# Designing a minibinder against YlxQ

The target is the putative ribosomal protein YlxQ from Erysipelotrichales.

Target sequence: MSNFLNTLGLASRARKIVTGETLINKIRSNEVHFVIIATDASDNTKKKLTDKCTSYNVDYIITSNIDELSKAVGKNNRVALGIQDAGFAKNLKEKIGG

Starting binder sequence: ESYDDLSPDEKNEFFNIFDSLDETIVDDILRELEEDDGPMDVATVITTTLTILKTKYPDAYKTFMEILERKRNQ

Predicted complex (target, then binder):
């Protein structure tokens, strides 16, 4: 398991993860500090999310996979996660992006 | 002690230590946090994690707190 997934688990339990249909709206409303997109998300999903992140100046990374991200947050079939807390976002960016 | 007062660097260290814990301990803590029906926030998650460690994994708790206290007092 990648070493950042435990921190994602904490963020989820702190209710600082947005996912699913509301994610793009939260990106647009400046409520998301960082977005993690699964490598095995569809090309359409990746393009839609990366375009929105770029448009609204939200940092993102494409990493991990749907199964690992979903398990970390205690959900199923989560193709992307938005981080709603600056502290978690800072830590995750450092761990993933170096 | 209140972890609401943690600096960004201290919170970073908390998350890094948590990522270094044995996976069995991490899985147990995350499961117990998920079973909490009350409101959750970052401070409550940090405090509850430390309480679970103190109660169920006292040797790991001692090591965890020693590392945190060194960072806080530097």
């Amino acid at each position: 398991m990648s070493n950042f997934l435990n921190t994602l688990g904490l963020a989820s339990r702190a209710r600082k993860i947005v996912t699913g249909e509301t994610l793009i709206n939260k990106i647009r409303s400046n409520e998301v500090h960082f977005v993690i997109i699964a490598t095995d998300a569809s090309d359409n999903t990746k393009k839609k999310l990366t375009d929105k992140c770029t448009s609204y100046n939200v940092d993102y990374i494409i990493t991990s996979n749907i199964d690992e991200l979903s398990k970390a947050v205690g959900k199923n079939n989560r193709v992307a996660l938005g981080i709603q807390d600056a502290g978690f976002a800072k830590n995750l960016k450092e761990k993933i992006g170096g | 002690e209140s972890y609401d007062d943690l600096s960004p660097d201290e919170k970073n260290e908390f998350f890094n230590i948590f990522d270094s814990l044995d996976e069995t301990i991490v899985d147990d803590i995350l499961r117990e946090l998920e079973e909490d029906d009350g409101p959750m926030d970052v401070a409550t998650v940090i405090t509850t994690t430390l309480t679970i460690l103190k109660t169920k994994y006292p040797d790991a708790y001692k090591t965890f707190m020693e590392i945190l206290e060194r960072k806080r007092n530097q």

Every structure and outcome here is a computer prediction, and none has been measured.

## F15L

Q: F15, in the binder's first helix, lies against target T7, L10, F88 and N91. How is F15L predicted to fare against the starting design?

A: It fares far better and becomes the reference, the design on which further swaps are made. Leucine keeps target T7, F88 and N91 but leaves L10. Binder P8, D9 and K11 now reach target A86, K90 and D85, respectively, while binder N16, F18 and D19 give up some contacts. The smaller side chain probably lets the early part of the helix settle against the target.

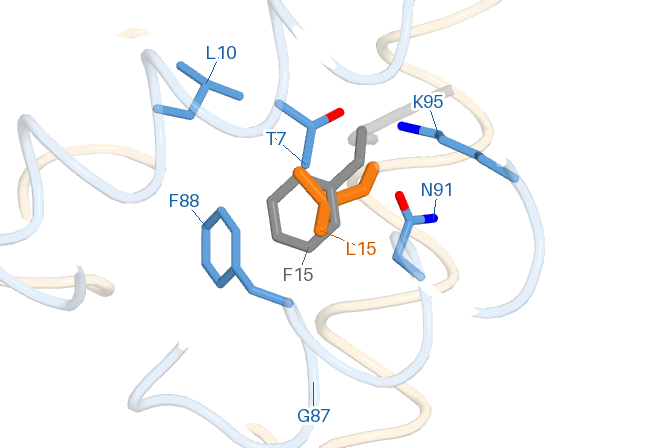
F15L among target T7, L10, G87, F88, N91 and K95, with the old side chain gray, the new one orange and target residues blue. The close-ups each come from a single predicted structure, whose polar contacts are dashed; some don't hold up in repeat predictions, and the text doesn't count them.

## G38Y/V45Y

Q: Binder loop residue G38 makes a backbone hydrogen bond to target R13, and V45 in helix 3 touches target L10, R13 and A14. Say we engineer in G38Y/V45Y: gain, loss or no real change?

A: A large predicted loss. The candidate has no reliable placement on the target, so its contacts cannot be read. The bulky rings may crowd the interface or distort the loop, but their effects cannot be separated.

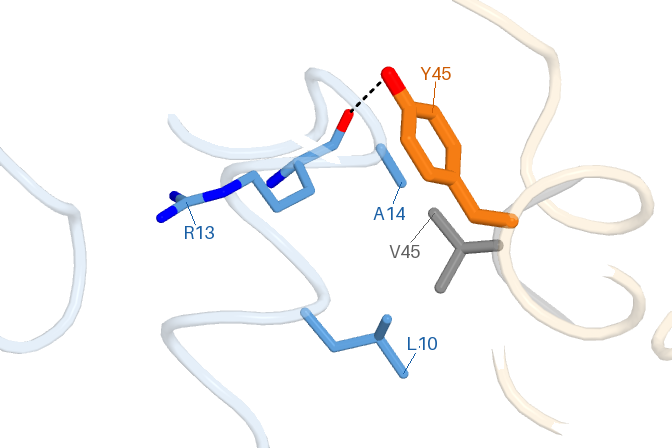
V45Y with target L10, R13 and A14.

## N16V/V42L

Q: N16 in binder helix 1 hydrogen-bonds to target N91, while V42 in helix 3 rests against target K16 and F88. How would binding shift with N16V/V42L?

A: It is predicted to weaken greatly. Valine only grazes target N91, and leucine keeps target F88 while trading K16 for A14. Binder K11 and N12 also leave target G87 and K90. The missing hydrogen bond, the extra bulk or both could be responsible.

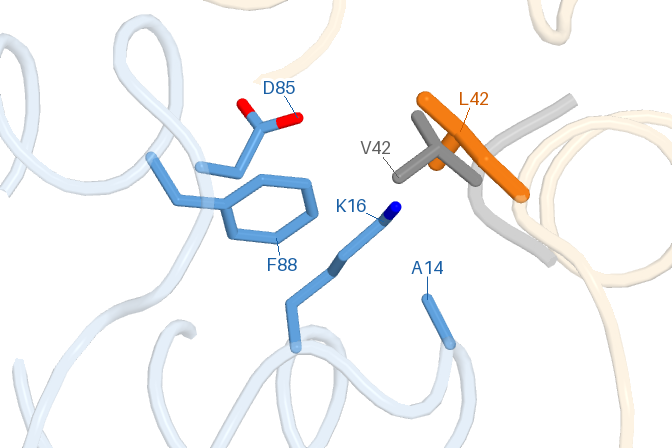
V42L with target A14, K16, D85 and F88.

## M40I

Q: M40, in the binder's loop, leans on target R13. Does M40I give the target a stronger partner than the reference?

A: No, a much weaker one is predicted. Isoleucine meets target A14 and R15 instead. Binder L15, F18 and D19 gain contacts, but P8 leaves target A86 and K11 leaves target D85 and G87. Branching close to the backbone may reshape the loop and tilt the whole binder.

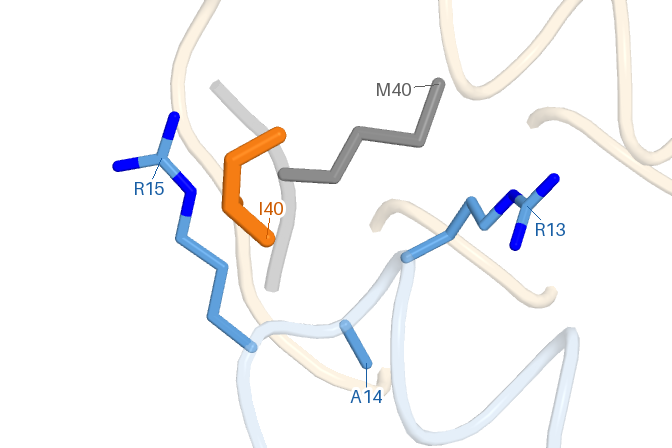
M40I with target R13, A14 and R15.

## E23L

Q: E23 in binder helix 2 hydrogen-bonds to the backbone of target M1. Would E23L be a step backward?

A: Yes, predicted binding worsens sharply. Leucine cannot make that bond and only brushes target N6. Helix 1 gains contacts with target K95 and N6 but loses others with A86, K90 and D85. The glutamate may help set the binder's orientation.

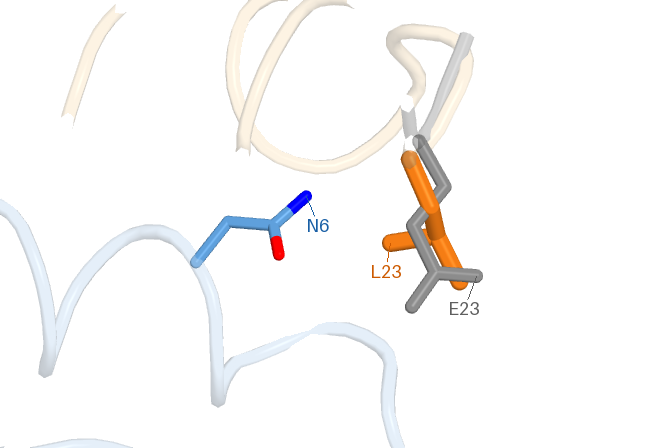
E23L beside target N6, with the old binder laid onto the new pose.

## M40Q

Q: M40Q puts a polar side chain at the binder loop position where methionine touches target R13. How does this candidate fare against the reference?

A: About equally in the prediction, so methionine stays. Glutamine keeps target R13 and adds R15, although binder G38 loses its backbone bond to R13. Set beside M40I, this suggests that a long, flexible shape matters more here than hydrophobicity.

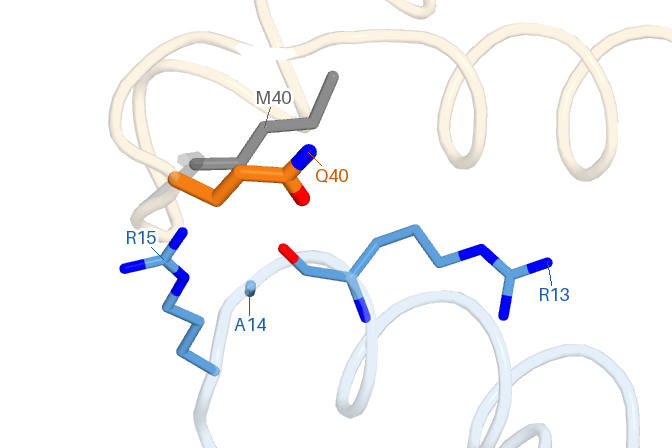
M40Q with target R13, A14 and R15.

## F18H

Q: F18 in binder helix 1 sits against target L10. Say we introduce F18H: gain, loss or no real change?

A: A large computed loss. No dependable bound arrangement emerges. Histidine is smaller and more polar than phenylalanine, so it is probably a poor cover for the target's leucine.

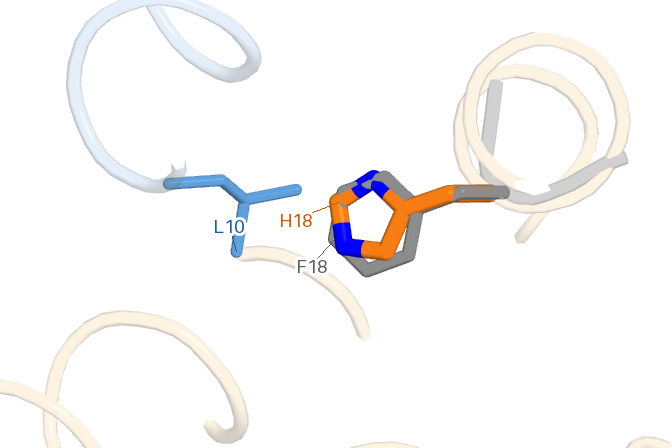
F18H with target L10.

## D9Y

Q: D9, early in binder helix 1, forms a salt bridge with target K90. How would binding shift if the binder took on D9Y?

A: It is expected to weaken a great deal. Tyrosine finds no lasting partner, and binder P8 and K11 lose contacts with target D85 through G87, despite gains farther along the helix. The charge pair likely helps hold this end down.

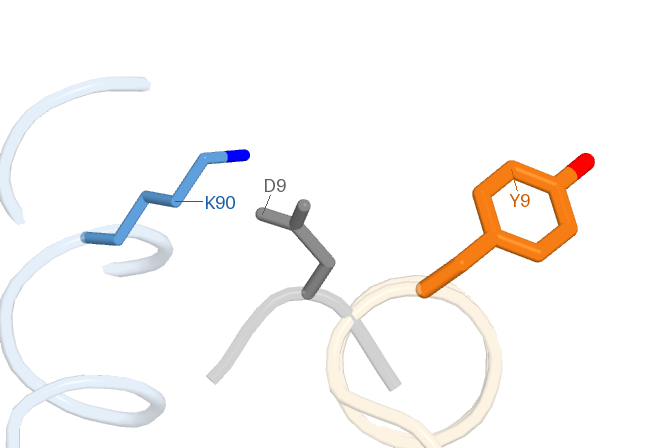
D9Y with target K90.

## D37L

Q: Binder loop residue D37 has only a glancing contact with target R13. Does D37L make a stronger partner?

A: No, a weaker one, as modelled. Leucine touches R13 just as lightly, so the contacts do not explain the result. Aspartate may simply suit a loop near a positive charge better.

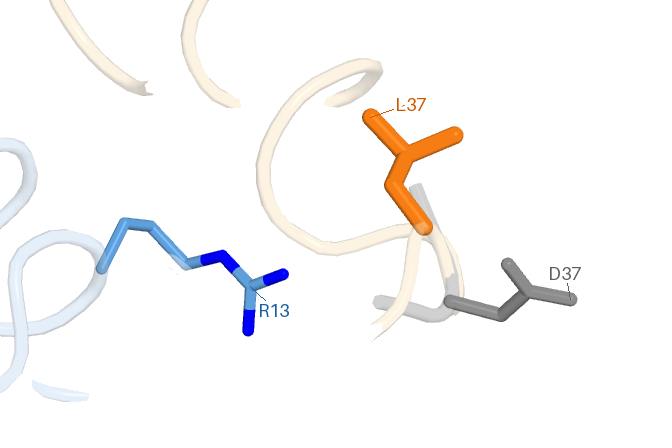
D37L with target R13.

## G38E

Q: In the binder's loop, G38 bonds through its backbone to target R13. Would G38E be a step backward?

A: Yes, predicted binding is far worse. Glutamate scarcely reaches R13, and helix 1 loses contacts with target A86, D85 and K90 while gaining others with N6 and T7. M40Q loses the same backbone bond without harm, so the likelier cause is a loop shape that needs glycine's flexibility.

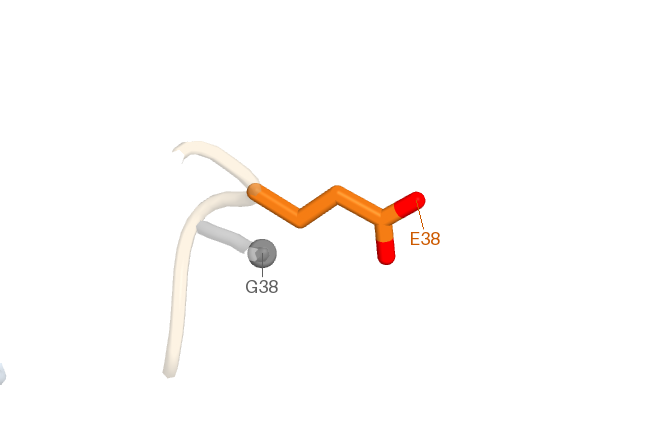
G38E, with no target residue close enough to be drawn.

## F18Y

Q: F18Y adds a hydroxyl to the ring in binder helix 1 that covers target L10. How does this candidate fare?

A: It is predicted to fare far worse. Tyrosine keeps L10 and reaches target N6, while binder L30 leaves N6 and G38 loses its bond to target R13. Together with F18H, this suggests that the site tolerates polar rings poorly.

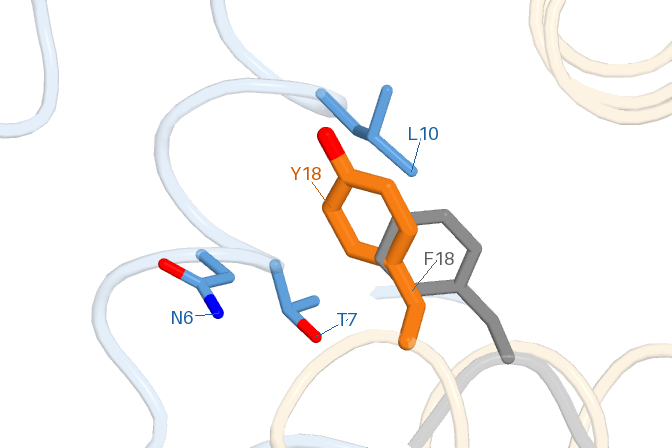
F18Y with target N6, T7 and L10.

## K11R/V26A

Q: K11 in binder helix 1 touches target G87 and forms a salt bridge with D85, and V26 in helix 2 meets target N6. Say we make K11R/V26A: gain, loss or no real change?

A: A predicted loss. Arginine keeps the charge but holds no stable contact, and alanine only skims N6. Contacts with target A86 and K90 also disappear as others form later in helix 1. Either a poorly fitting arginine or an undersized alanine could be the cause.

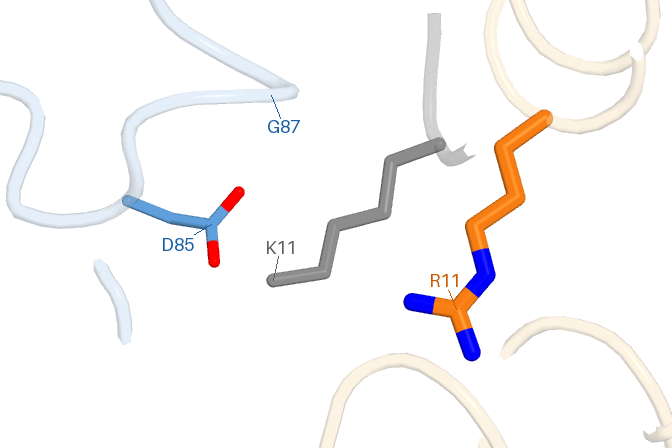
K11R with target D85 and G87.

## K11L/T49I

Q: Binder K11 lies against target D85 and G87, pairing with the aspartate's charge, while T49 in helix 3 hardly reaches target L10. How would binding shift with K11L/T49I?

A: It is predicted to strengthen, and this candidate becomes the reference, with F15L retained. Leucine gives up the salt bridge and nestles against target G87 and F88, while isoleucine makes firmer contact with L10. Binder L15 leaves target T7, and V42 leaves target F88. Better nonpolar coverage plausibly outweighs these losses, though neither swap can be credited alone.

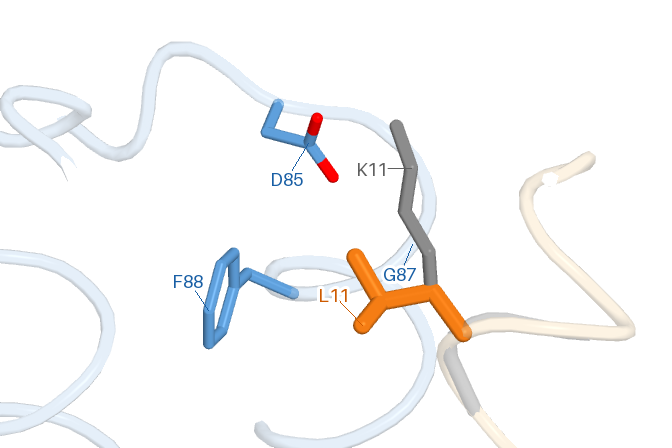
K11L with target D85, G87 and F88.

## E32R

Q: E32 in binder helix 2 has no lasting contact with the target. Does reversing its charge with E32R make a stronger partner?

A: No, an equivalent one is predicted, and the swap is not kept. Arginine finds no partner either, which probably explains why the charge matters so little.

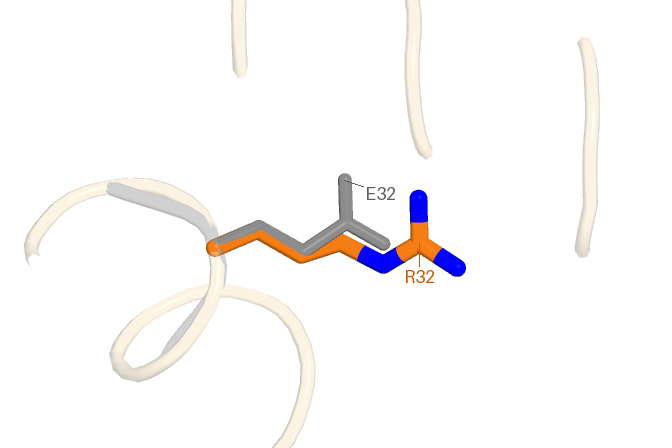
E32R, with no target residue near enough to show.

## N12S

Q: N12 in binder helix 1 rests on target K90 and N91 and hydrogen-bonds to N91 and E94. Would N12S be a step backward?

A: No, the prediction is more like standing still, and the reference is unchanged. Serine preserves the contacts with K90 and N91 but drops the bond to E94, which therefore seems dispensable.

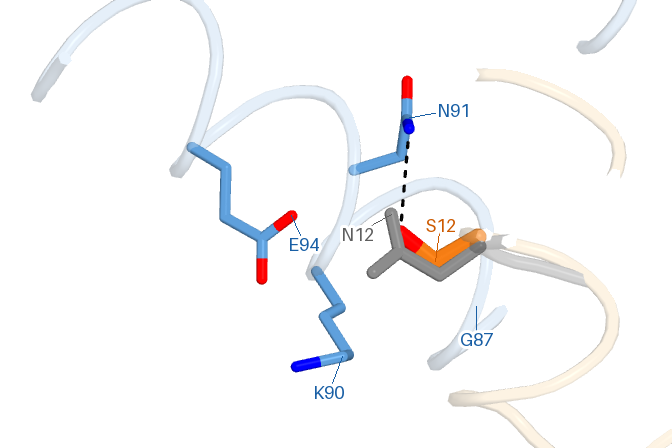
N12S with target G87, K90, N91 and E94.

## N12S/N16S

Q: In binder helix 1, N12 and N16 both hydrogen-bond to target N91, and N12 also reaches target K90 and E94. How does N12S/N16S fare against the reference?

A: About equally, as computed, so both asparagines stay. Binder S12 bonds to E94 and keeps a backbone bond to N91, S16 bonds to N91, and V42 regains target F88. Small polar side chains appear sufficient for this patch.

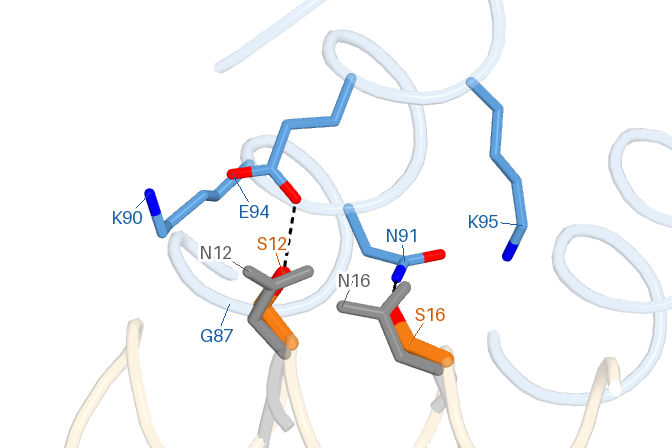
N12S/N16S with target G87, K90, N91, E94 and K95.

## D36I

Q: Binder loop residue D36 holds target R13 through a salt bridge and a backbone hydrogen bond. Say we engineer in D36I: gain, loss or no real change?

A: No real change is predicted, and the swap is not carried forward. The salt bridge goes but the backbone bond survives, suggesting that this charge adds little.

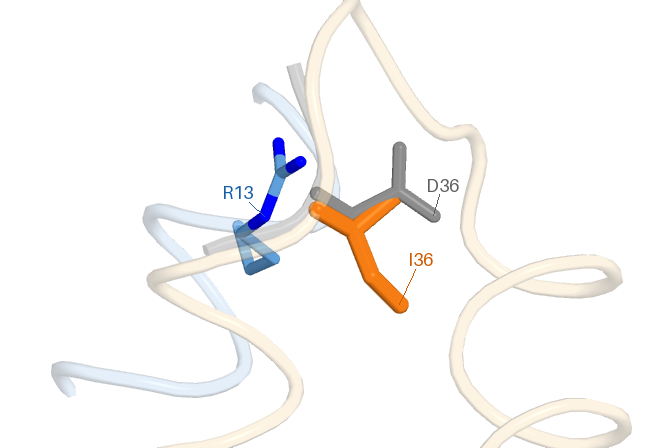
D36I with target R13.

## P8L/V45Y

Q: P8 in binder helix 1 touches target A86, and V45 in helix 3 sits against target R13 and A14. How would binding shift with P8L/V45Y?

A: It is expected to weaken greatly. Leucine still meets A86, while tyrosine keeps R13 and A14 and adds target L10, bonding to its backbone. Binder L30 shifts from target N6 toward G9 and R13, and N12 loses its close fit with target K90 and N91. The large ring may wedge the binder out of position. Both candidates containing V45Y do badly, but neither tests it alone.

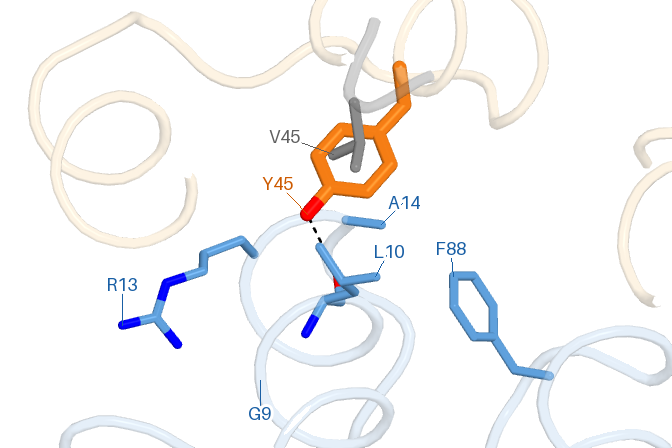
V45Y with target G9, L10, R13, A14 and F88.

## N16S/L30Q

Q: Binder N16 hydrogen-bonds to target N91, and L30 in helix 2 lies across target N6 and L10. Does N16S/L30Q give the target a stronger partner?

A: No, a weaker one is predicted. Serine keeps the N91 bond, while glutamine bonds to the backbone of N6 and no longer covers L10. Since N16S is tolerated alongside N12S, the lost nonpolar contact at position 30 is the likelier cause, though it is not isolated.

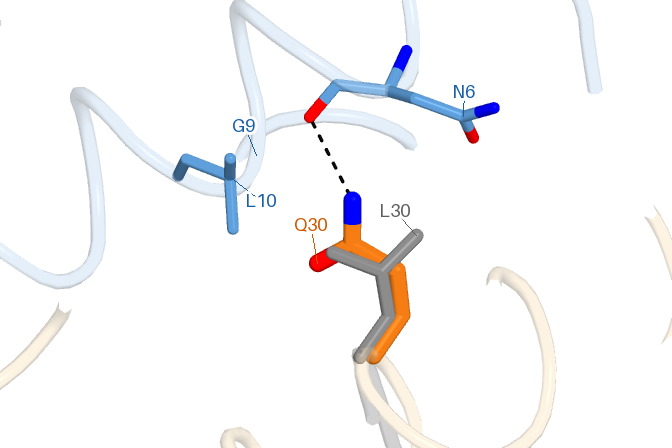
L30Q with target N6, G9 and L10.

## The final design

The best design carries K11L/F15L/T49I. It is predicted to bind far better than the start, and its interface is modelled with confidence.

Final sequence: ESYDDLSPDELNEFLNIFDSLDETIVDDILRELEEDDGPMDVATVITTILTILKTKYPDAYKTFMEILERKRNQ

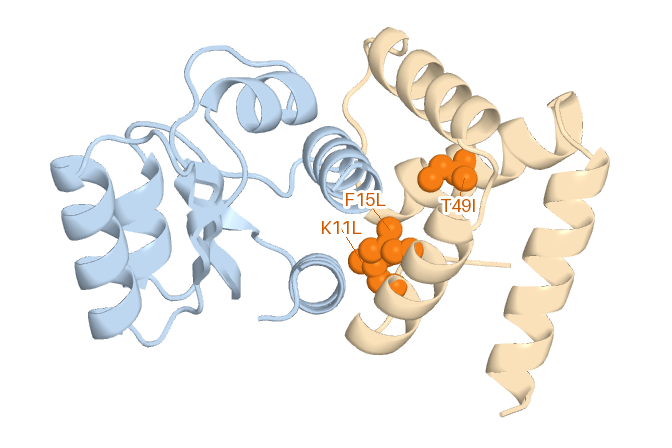
The final complex, with the target pale blue, the binder pale orange and the side chains that differ from the start as orange spheres.

## What this target wants from a binder

The predictions favor well-sized nonpolar side chains around target F88 and L10. Binder leucines 11 and 15 cover F88, with leucine far preferable to phenylalanine at 15. Binder F18, L30 and I49 surround L10, while the compact V42 and V45 meet target K16, R13 and A14.

Around that core, they favor an acidic residue at binder position 9 for target K90, and small hydrogen-bonding residues, asparagine or serine, at 12 and 16 for target N91. Binder D19 pairs with target K95, though no swap tests it. The binder loop beside target R13 does best with aspartate at 37, glycine at 38 and a flexible methionine or glutamine at 40.

The predictions argue against polar rings at binder position 18, isoleucine at 40 and leucine in place of E23. Less certainly, because these come from paired swaps, they disfavor extra bulk at 42 or 45 and a polar residue at 30. Candidates that draw the start of helix 1 away from target A86 consistently fare worse, even when they gain contacts elsewhere.